# Ranking side-chain swaps in a minibinder against elongation factor Tu

The target is elongation factor Tu from Eubacteriales, possibly a single domain of it.

Target sequence: MLEFVADIYLYEENGGAMKGDGWSGMMPQLNMDGKFVMSKILANKPLKKGEWHEVIIQLPYGDKFEYIKETIKEGYEFKLNFGGKILGIGRVKLM

Starting binder: NFVLSAGFSAIGNAVISGLEFDPNDPEVQEAVKEAKDIPLMRKLVKAAQSGKLKLSKKEKKKVLKSLKKKASEEDKKQLDFYESYID

Computed backbone of the complex, before any changes:
């Protein structure tokens, strides 16, 4: 398991927006420049859309694959995806 | 369990989109192997890998309902989220 602190922003708009706010324990796909990685988001409060949130992200297999470990570093910018839709964006803040 | 939750996420995504789930991805294959006690998940991934997984809107809902029967409450919430995006 690879764990890190990130800032994330969930879009309000347009089909790619979630139908409700994000929640602690949600499992989007982390979009690593078009390569999707399993993730879990942990937060201490609901993740209101249209706002930046500091969260903990856990990648269940992130420590098992070199291509993930080499990419997920402080300052790395990523997208959050599901169902062919971009739910939001994020940036690795602290490893 | 976190690994089992990751497996549910991968399979739910494959059922709904078919595009954000690469069944040949090493991470996906590891998650499916660890979810070995869920035969429906293995069948769906194998069908997706062979290009045979083409589901109607009704079939997608039926598969998600089946997955929810074996899911924890947290995993059901994630599967409900997936279901909300069925076209």
């Amino acid at each position: 398991m690879l764990e890190f602190v990130a800032d994330i922003y969930l879009y309000e708009e347009n089909g790619g927006a979630m139908k409700g706010d994000g929640w602690s324990g949600m499992m989007p796909q982390l979009n690593m420049d078009g390569k999707f990685v399993m993730s879990k988001i942990l937060a201490n409060k609901p993740l209101k859309k249209g706002e930046w949130h500091e969260v903990i992200i856990q990648l269940p297999y992130g420590d098992k694959f070199e291509y993930i470990k080499e990419t997920i570093k402080e300052g790395y910018e990523f997208k959050l995806n599901f169902g062919g839709k971009i739910l939001g964006i994020g940036r690795v803040k602290l490893m | 369990n976190f690994v089992l939750s990751a497996g549910f996420s991968a399979i739910g995504n494959a059922v709904i989109s078919g595009l954000e789930f690469d069944p040949n991805d090493p991470e996906v294959q590891e998650a499916v192997k660890e979810a070995k006690d869920i035969p429906l998940m293995r069948k769906l991934v194998k069908a997706a890998q062979s290009g045979k997984l083409k589901l109607s809107k009704k079939e997608k809902k039926k598969v998600l309902k089946s997955l929810k029967k074996k899911a924890s409450e947290e995993d059901k919430k994630q599967l409900d989220f997936y279901e909300s995006y069925i076209d």

All structures and binding changes here are computed predictions, and none has been checked by measurement.

## Trial 1

G12L, L19E and Y85F are predicted to be strongly favorable and become the baseline. Only binder position 85 steadily touches the target. Losing its hydroxyl removes hydrogen bonds to the backbone of target Ala17 and Met18, but the ring stays against target Phe82 and Lys85. Nonpolar contact may be what matters there, though the other swaps could contribute indirectly.

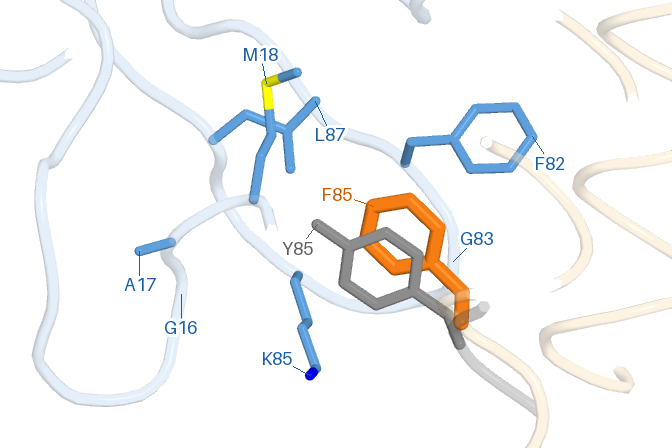
Y85F, with the old side chain in gray, the new one in orange and target residues including Met18, Phe82 and Lys85 in blue. In every panel, a dashed line is a polar contact in that particular model; a bond that most other predictions lack is treated as absent in the text.

## Trial 2

M41F, R42K, F81W and Y82M greatly strengthen predicted binding and are carried forward. In binder helix 5, Phe81 touches target Met18, Trp23 and Phe82; Trp81 also reaches target Met26, Met27, Pro28 and Leu87. The larger indole plausibly fills this hydrophobic patch better, although it is not tested alone. Binder Met82 meets target Phe82 as the tyrosine does, while binder positions 41 and 42 lie outside the interface.

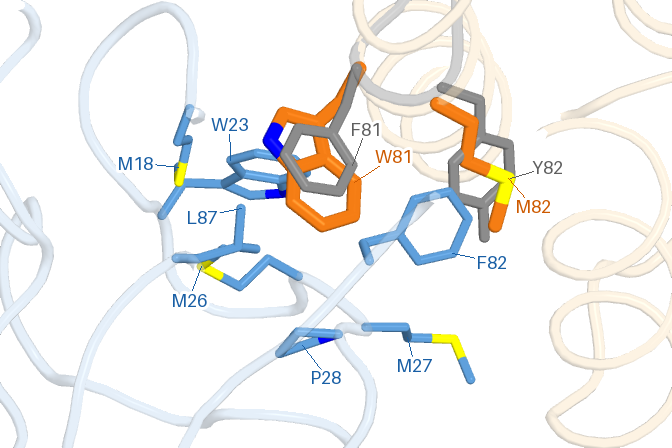
F81W and Y82M with target Met18, Trp23, Met26, Pro28 and Phe82.

## Trial 3

L4S, S17F and E30S give a much worse predicted binder, so the baseline stays. Binder Ser30 loses the glutamate's salt bridge to target Lys64 and its packing against target Tyr61 and Phe65. Binder Phe17 reaches target Phe82, while binder Asn13 loses that contact and its hydrogen bonds, suggesting crowding. Binder position 4 only grazes target Met27 either way.

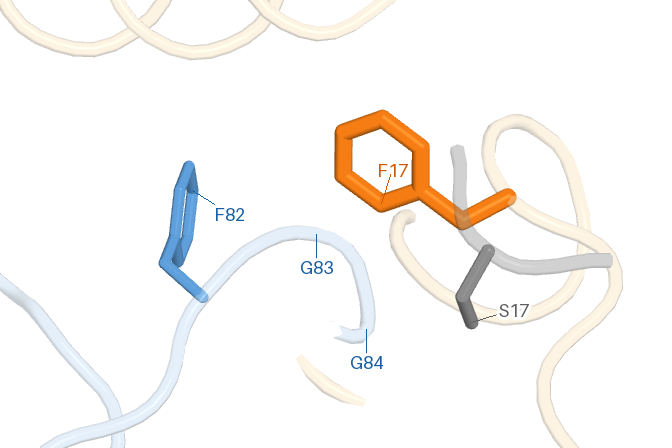
S17F beside target Phe82, Gly83 and Gly84.

## Trial 4

A6S and S9N are computed to be unfavorable and are dropped. In binder helix 1, Ser6 still meets target Pro60 and Tyr61, and Asn9 keeps target Met38 while adding Met27. The contacts offer no clear explanation for the decline.

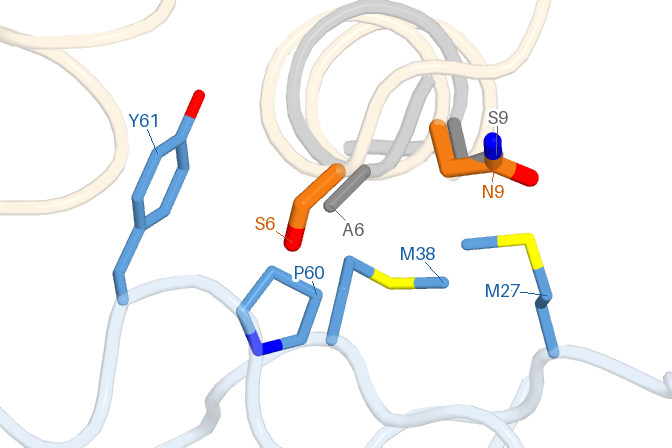
A6S and S9N with target Met27, Met38, Pro60 and Tyr61.

## Trial 5

G7F, Q78A and F85M sharply weaken modelled binding and are not kept. Binder Phe7 loses the glycine's backbone hydrogen bond to target Tyr61. Binder Ala78 has no side-chain amide, and the bond to the backbone of target Met27 disappears. Binder Met85 gives up target Leu87 but gains Met18 and a backbone bond to Lys85. Binder Trp81 also slips off target Met27 and Pro28, so several losses may add up.

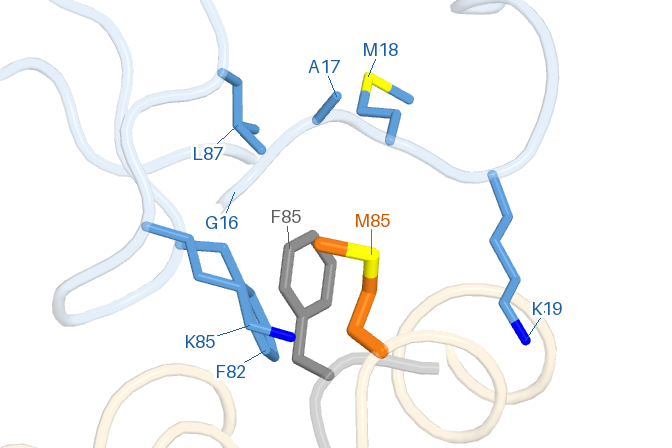
F85M among target Met18, Phe82, Lys85 and Leu87.

## Trial 6

G7A, A10Y, S17G and M82V make a worse predicted binder, leaving the baseline unchanged. Binder Tyr10 packs against target Met38 and bonds to its backbone, where alanine hardly reaches. However, binder Ala7 loses the hydrogen bond to target Tyr61, binder Gly17 only brushes target Gly83, and binder Glu27 stops packing against target Met38. Binder Val82 retains target Phe82. The new contacts apparently do not repay the losses.

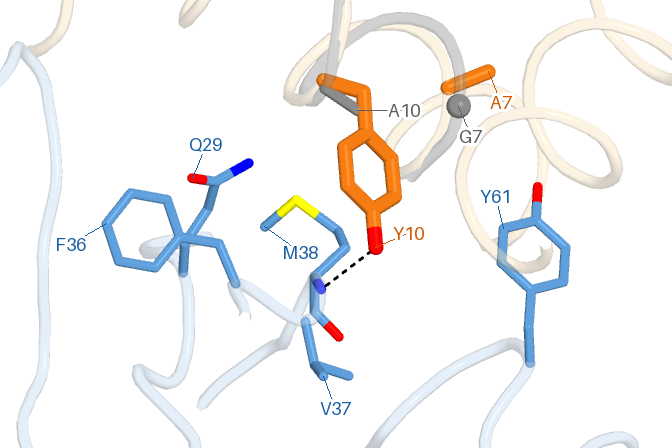
A10Y and G7A near target Met38 and Tyr61.

## Trial 7

N13H, L55D and K77R are unfavorable in the prediction and are set aside. Binder Asn13 hydrogen-bonds to target Gln29 and the Gly83 backbone; histidine instead bonds to the backbone of target Met27 and packs more widely. The small amide may suit this spot better. Binder Arg77 keeps target Trp23 and binder position 55 makes no steady contact, but neither swap can be cleared.

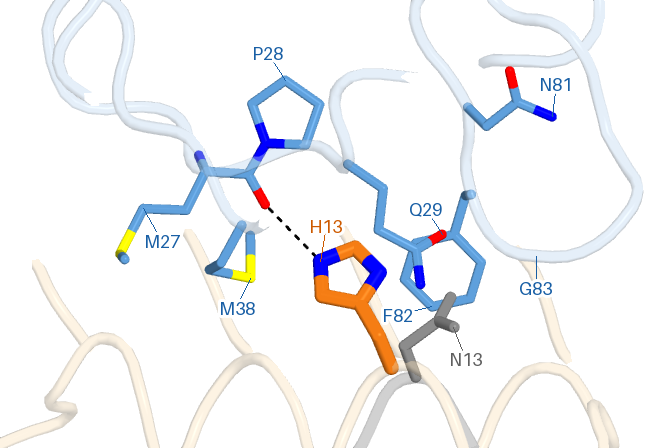
N13H with target Met27, Gln29, Phe82 and Gly83.

## Trial 8

N13Q, W81F and M82V weaken predicted binding, and the baseline holds. Binder Gln13, just a methylene longer than asparagine, loses the hydrogen bonds to target Gln29 and Gly83. Binder Phe81 falls short of target Met26, Met27 and Pro28, consistent with that patch preferring a larger ring. Binder Val82 still touches target Phe82.

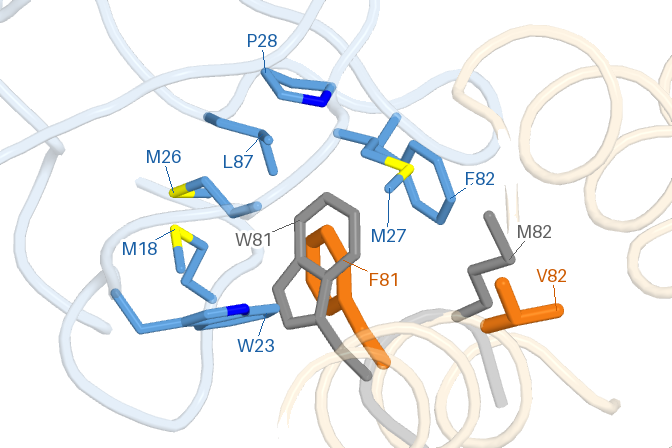
W81F and M82V with target Trp23, Met26, Met27, Pro28 and Phe82.

## Trial 9

S9E and E30R yield a worse binder in the model and are discarded. Binder Glu9 keeps target Met38 and adds Met27 and Phe82, placing a charge among nonpolar groups, which is probably costly. Binder Arg30 loses all of the glutamate's contacts, including the salt bridge to target Lys64, whose charge it now shares.

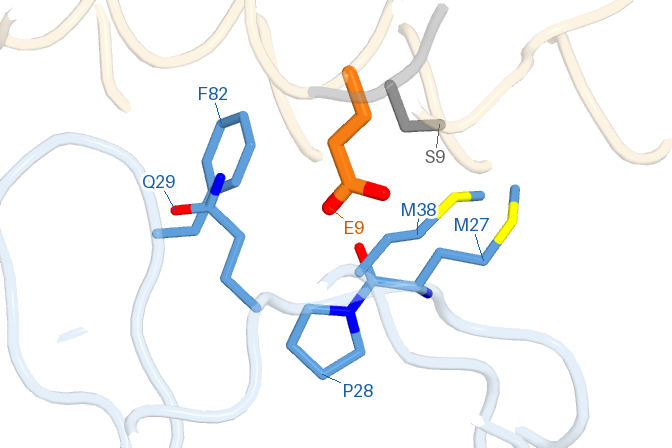
S9E among target Met27, Met38 and Phe82.

## Trial 10

N24T, E34K and W81F are predicted to be strongly unfavorable and go no further. Binder Thr24 gains a hydrogen bond to target Lys35, and binder Lys34 keeps the bond to target Tyr61 despite the charge reversal. Binder Phe81 again loses target Met26, Met27 and Pro28. That is a likely contributor, though binder helix 1 also sheds packing at Ala6, Ser9 and Ile16.

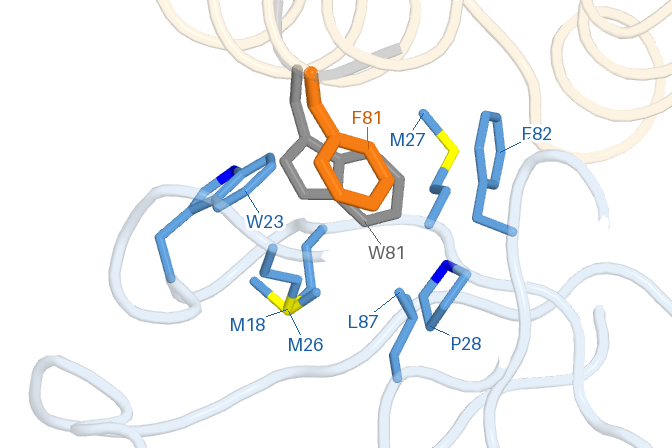
W81F with target Met18, Trp23, Met26, Met27 and Pro28.

## Trial 11

N13S, I16M and K77R greatly weaken computed binding, so the baseline stands. Binder Ser13 preserves the asparagine's contacts, and binder Arg77 stays on target Trp23. Binder Met16 only skims target Phe82, where the branched isoleucine packs, and binder Trp81 loses target Met27. These modest changes do not fully explain so large a drop.

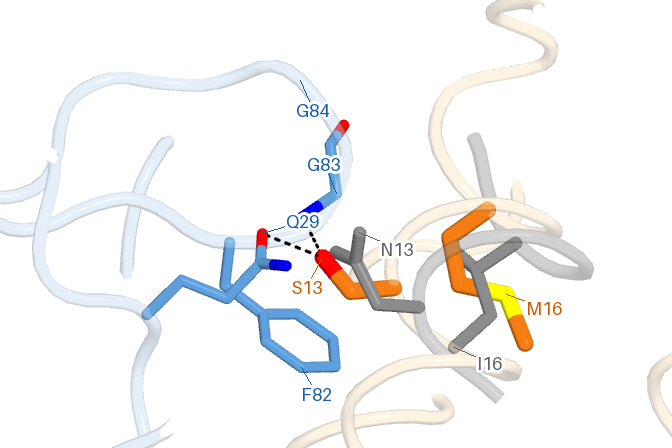
N13S and I16M beside target Gln29, Phe82 and Gly83.

## Trial 12

A10L, P26V, E34R and E74Q produce a worse predicted binder and are left out. Binder Leu10 settles against target Met38 while binder Glu27 loses its hold on target Val37 and Met38, perhaps through competition for space. Binder Val26 trades target Phe65 and Tyr67 for Tyr61. Binder Arg34 loses the hydrogen bond to target Tyr61, and neutral binder Gln74 cannot keep the salt bridge to target Lys40.

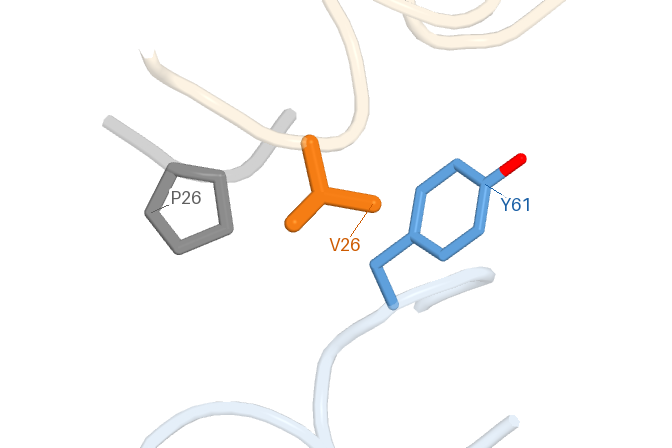
P26V near target Tyr61, with the old binder laid onto the new pose.

## Trial 13

A6F, S17F and P26V are modelled as unfavorable and are not adopted. Binder Phe6 gains target Met27, Ser39 and Lys40 but leaves Tyr61, and binder Val26 loses target Tyr67. As in trial 3, binder Phe17 reaches target Phe82 while binder Asn13 loses its hydrogen bonds. The repeat suggests that a bulky ring disturbs its neighbor one helical turn away.

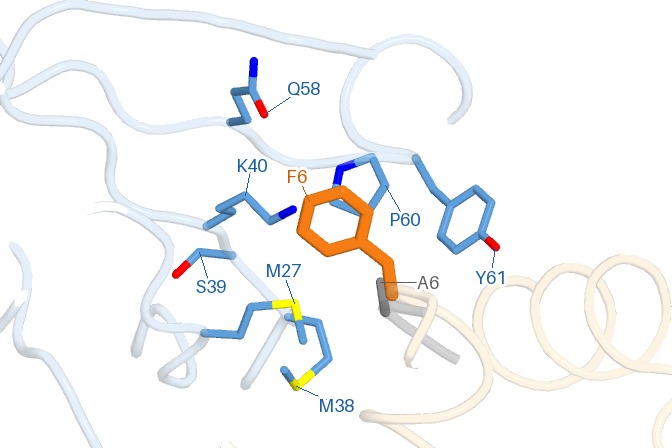
A6F with target Met27, Ser39, Lys40 and Pro60.

## Trial 14

N13L, S17T and E34V are expected to weaken binding, and the baseline remains. Binder Leu13 still lies against target Gln29 and Phe82, but its side chain cannot hydrogen-bond. Binder Val34 likewise forfeits the bond to target Tyr61, and binder Thr17 shifts from target Gly83 to Phe82. Losing those polar links may account for the result.

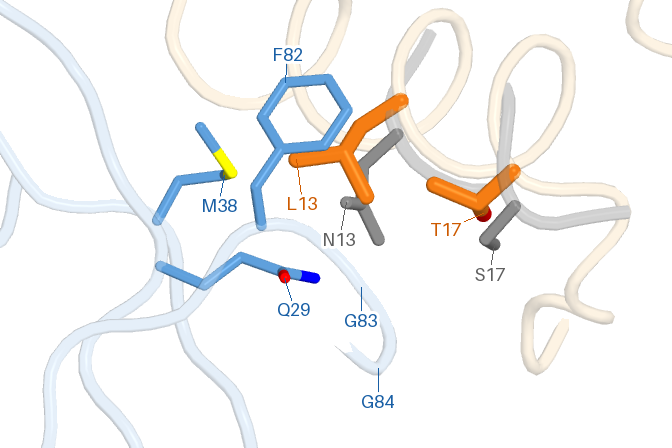
N13L and S17T near target Gln29, Phe82 and Gly83.

## Trial 15

E27Y and F41M give a better predicted binder and form the new baseline. In binder helix 2, Tyr27 keeps the packing against target Val37 and Met38 and the bond to the Met38 backbone, while exchanging target Tyr61 for Phe65 and Ile68. Tyrosine plausibly suits this site by pairing a nonpolar ring with a hydrogen-bonding tip. F41M restores the starting residue outside the interface, and its share is unknown.

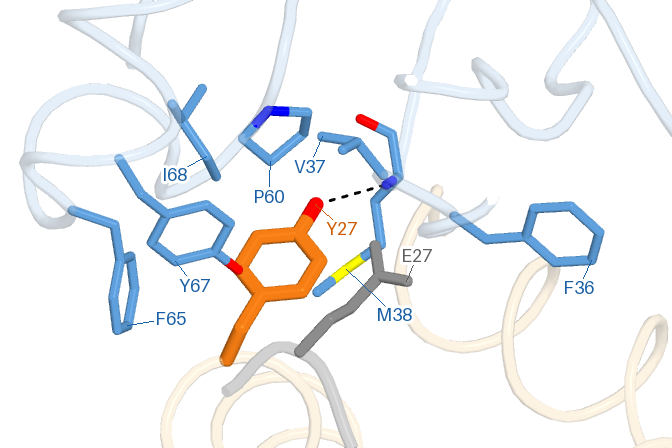
E27Y among target Val37, Met38, Phe65 and Ile68.

## Trial 16

L4F, I38S, W81F and S84Y are strongly unfavorable for predicted binding and are dropped. Binder Phe4 loses target Met27, and binder Phe81 loses target Pro28. Binder Tyr84 adds target Met18 alongside Lys19, while binder position 38 has no steady contact. Binder Ser9 also loses its bond to the target Met27 backbone. Every set containing W81F fares worse, though other swaps always accompany it.

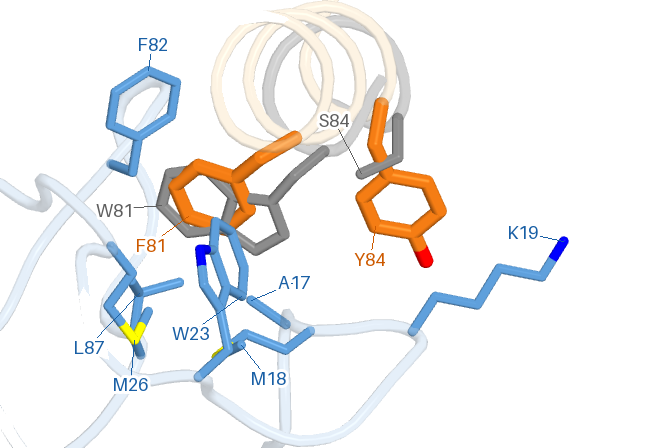
W81F and S84Y with target Met18, Lys19, Trp23 and Phe82.

## What this target wants from a binder

The best design is the trial 15 baseline, predicted to bind far better than the start. It carries G12L, L19E, E27Y, R42K, F81W, Y82M and Y85F.

Final binder: NFVLSAGFSAILNAVISGEEFDPNDPYVQEAVKEAKDIPLMKKLVKAAQSGKLKLSKKEKKKVLKSLKKKASEEDKKQLDWMESFID

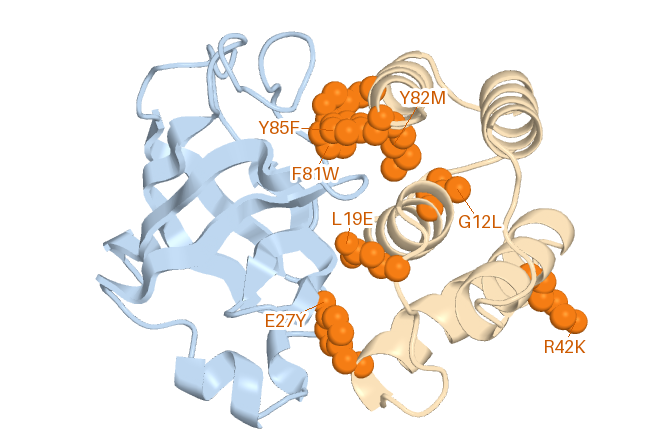
The final complex, with the target in pale blue, the binder in pale orange and side chains that differ from the start as orange spheres.

The predictions favor aromatic side chains on two hydrophobic areas. In binder helix 5, Trp81 spans the patch around target Met18, Trp23, Pro28 and Phe82, with binder Met82 and Phe85 alongside. In helix 2, binder Tyr27 covers target Val37, Met38, Phe65 and Ile68.

Around these, they favor keeping the binder's polar links: Asn13 to the target Gly83 backbone, Ser9 and Gln78 to the target Met27 backbone, Glu30 to target Lys64, and Glu34 to target Tyr61. Binder Gly7, Ile16 and Pro26 also look worth retaining.

They disfavor sets that shrink binder Trp81, remove the acid at binder position 30, put a charge at 9, or add bulk at 6, 10 or 17, where new contacts often coincide with losses nearby. Since every trial combines swaps, each single-position preference remains an inference.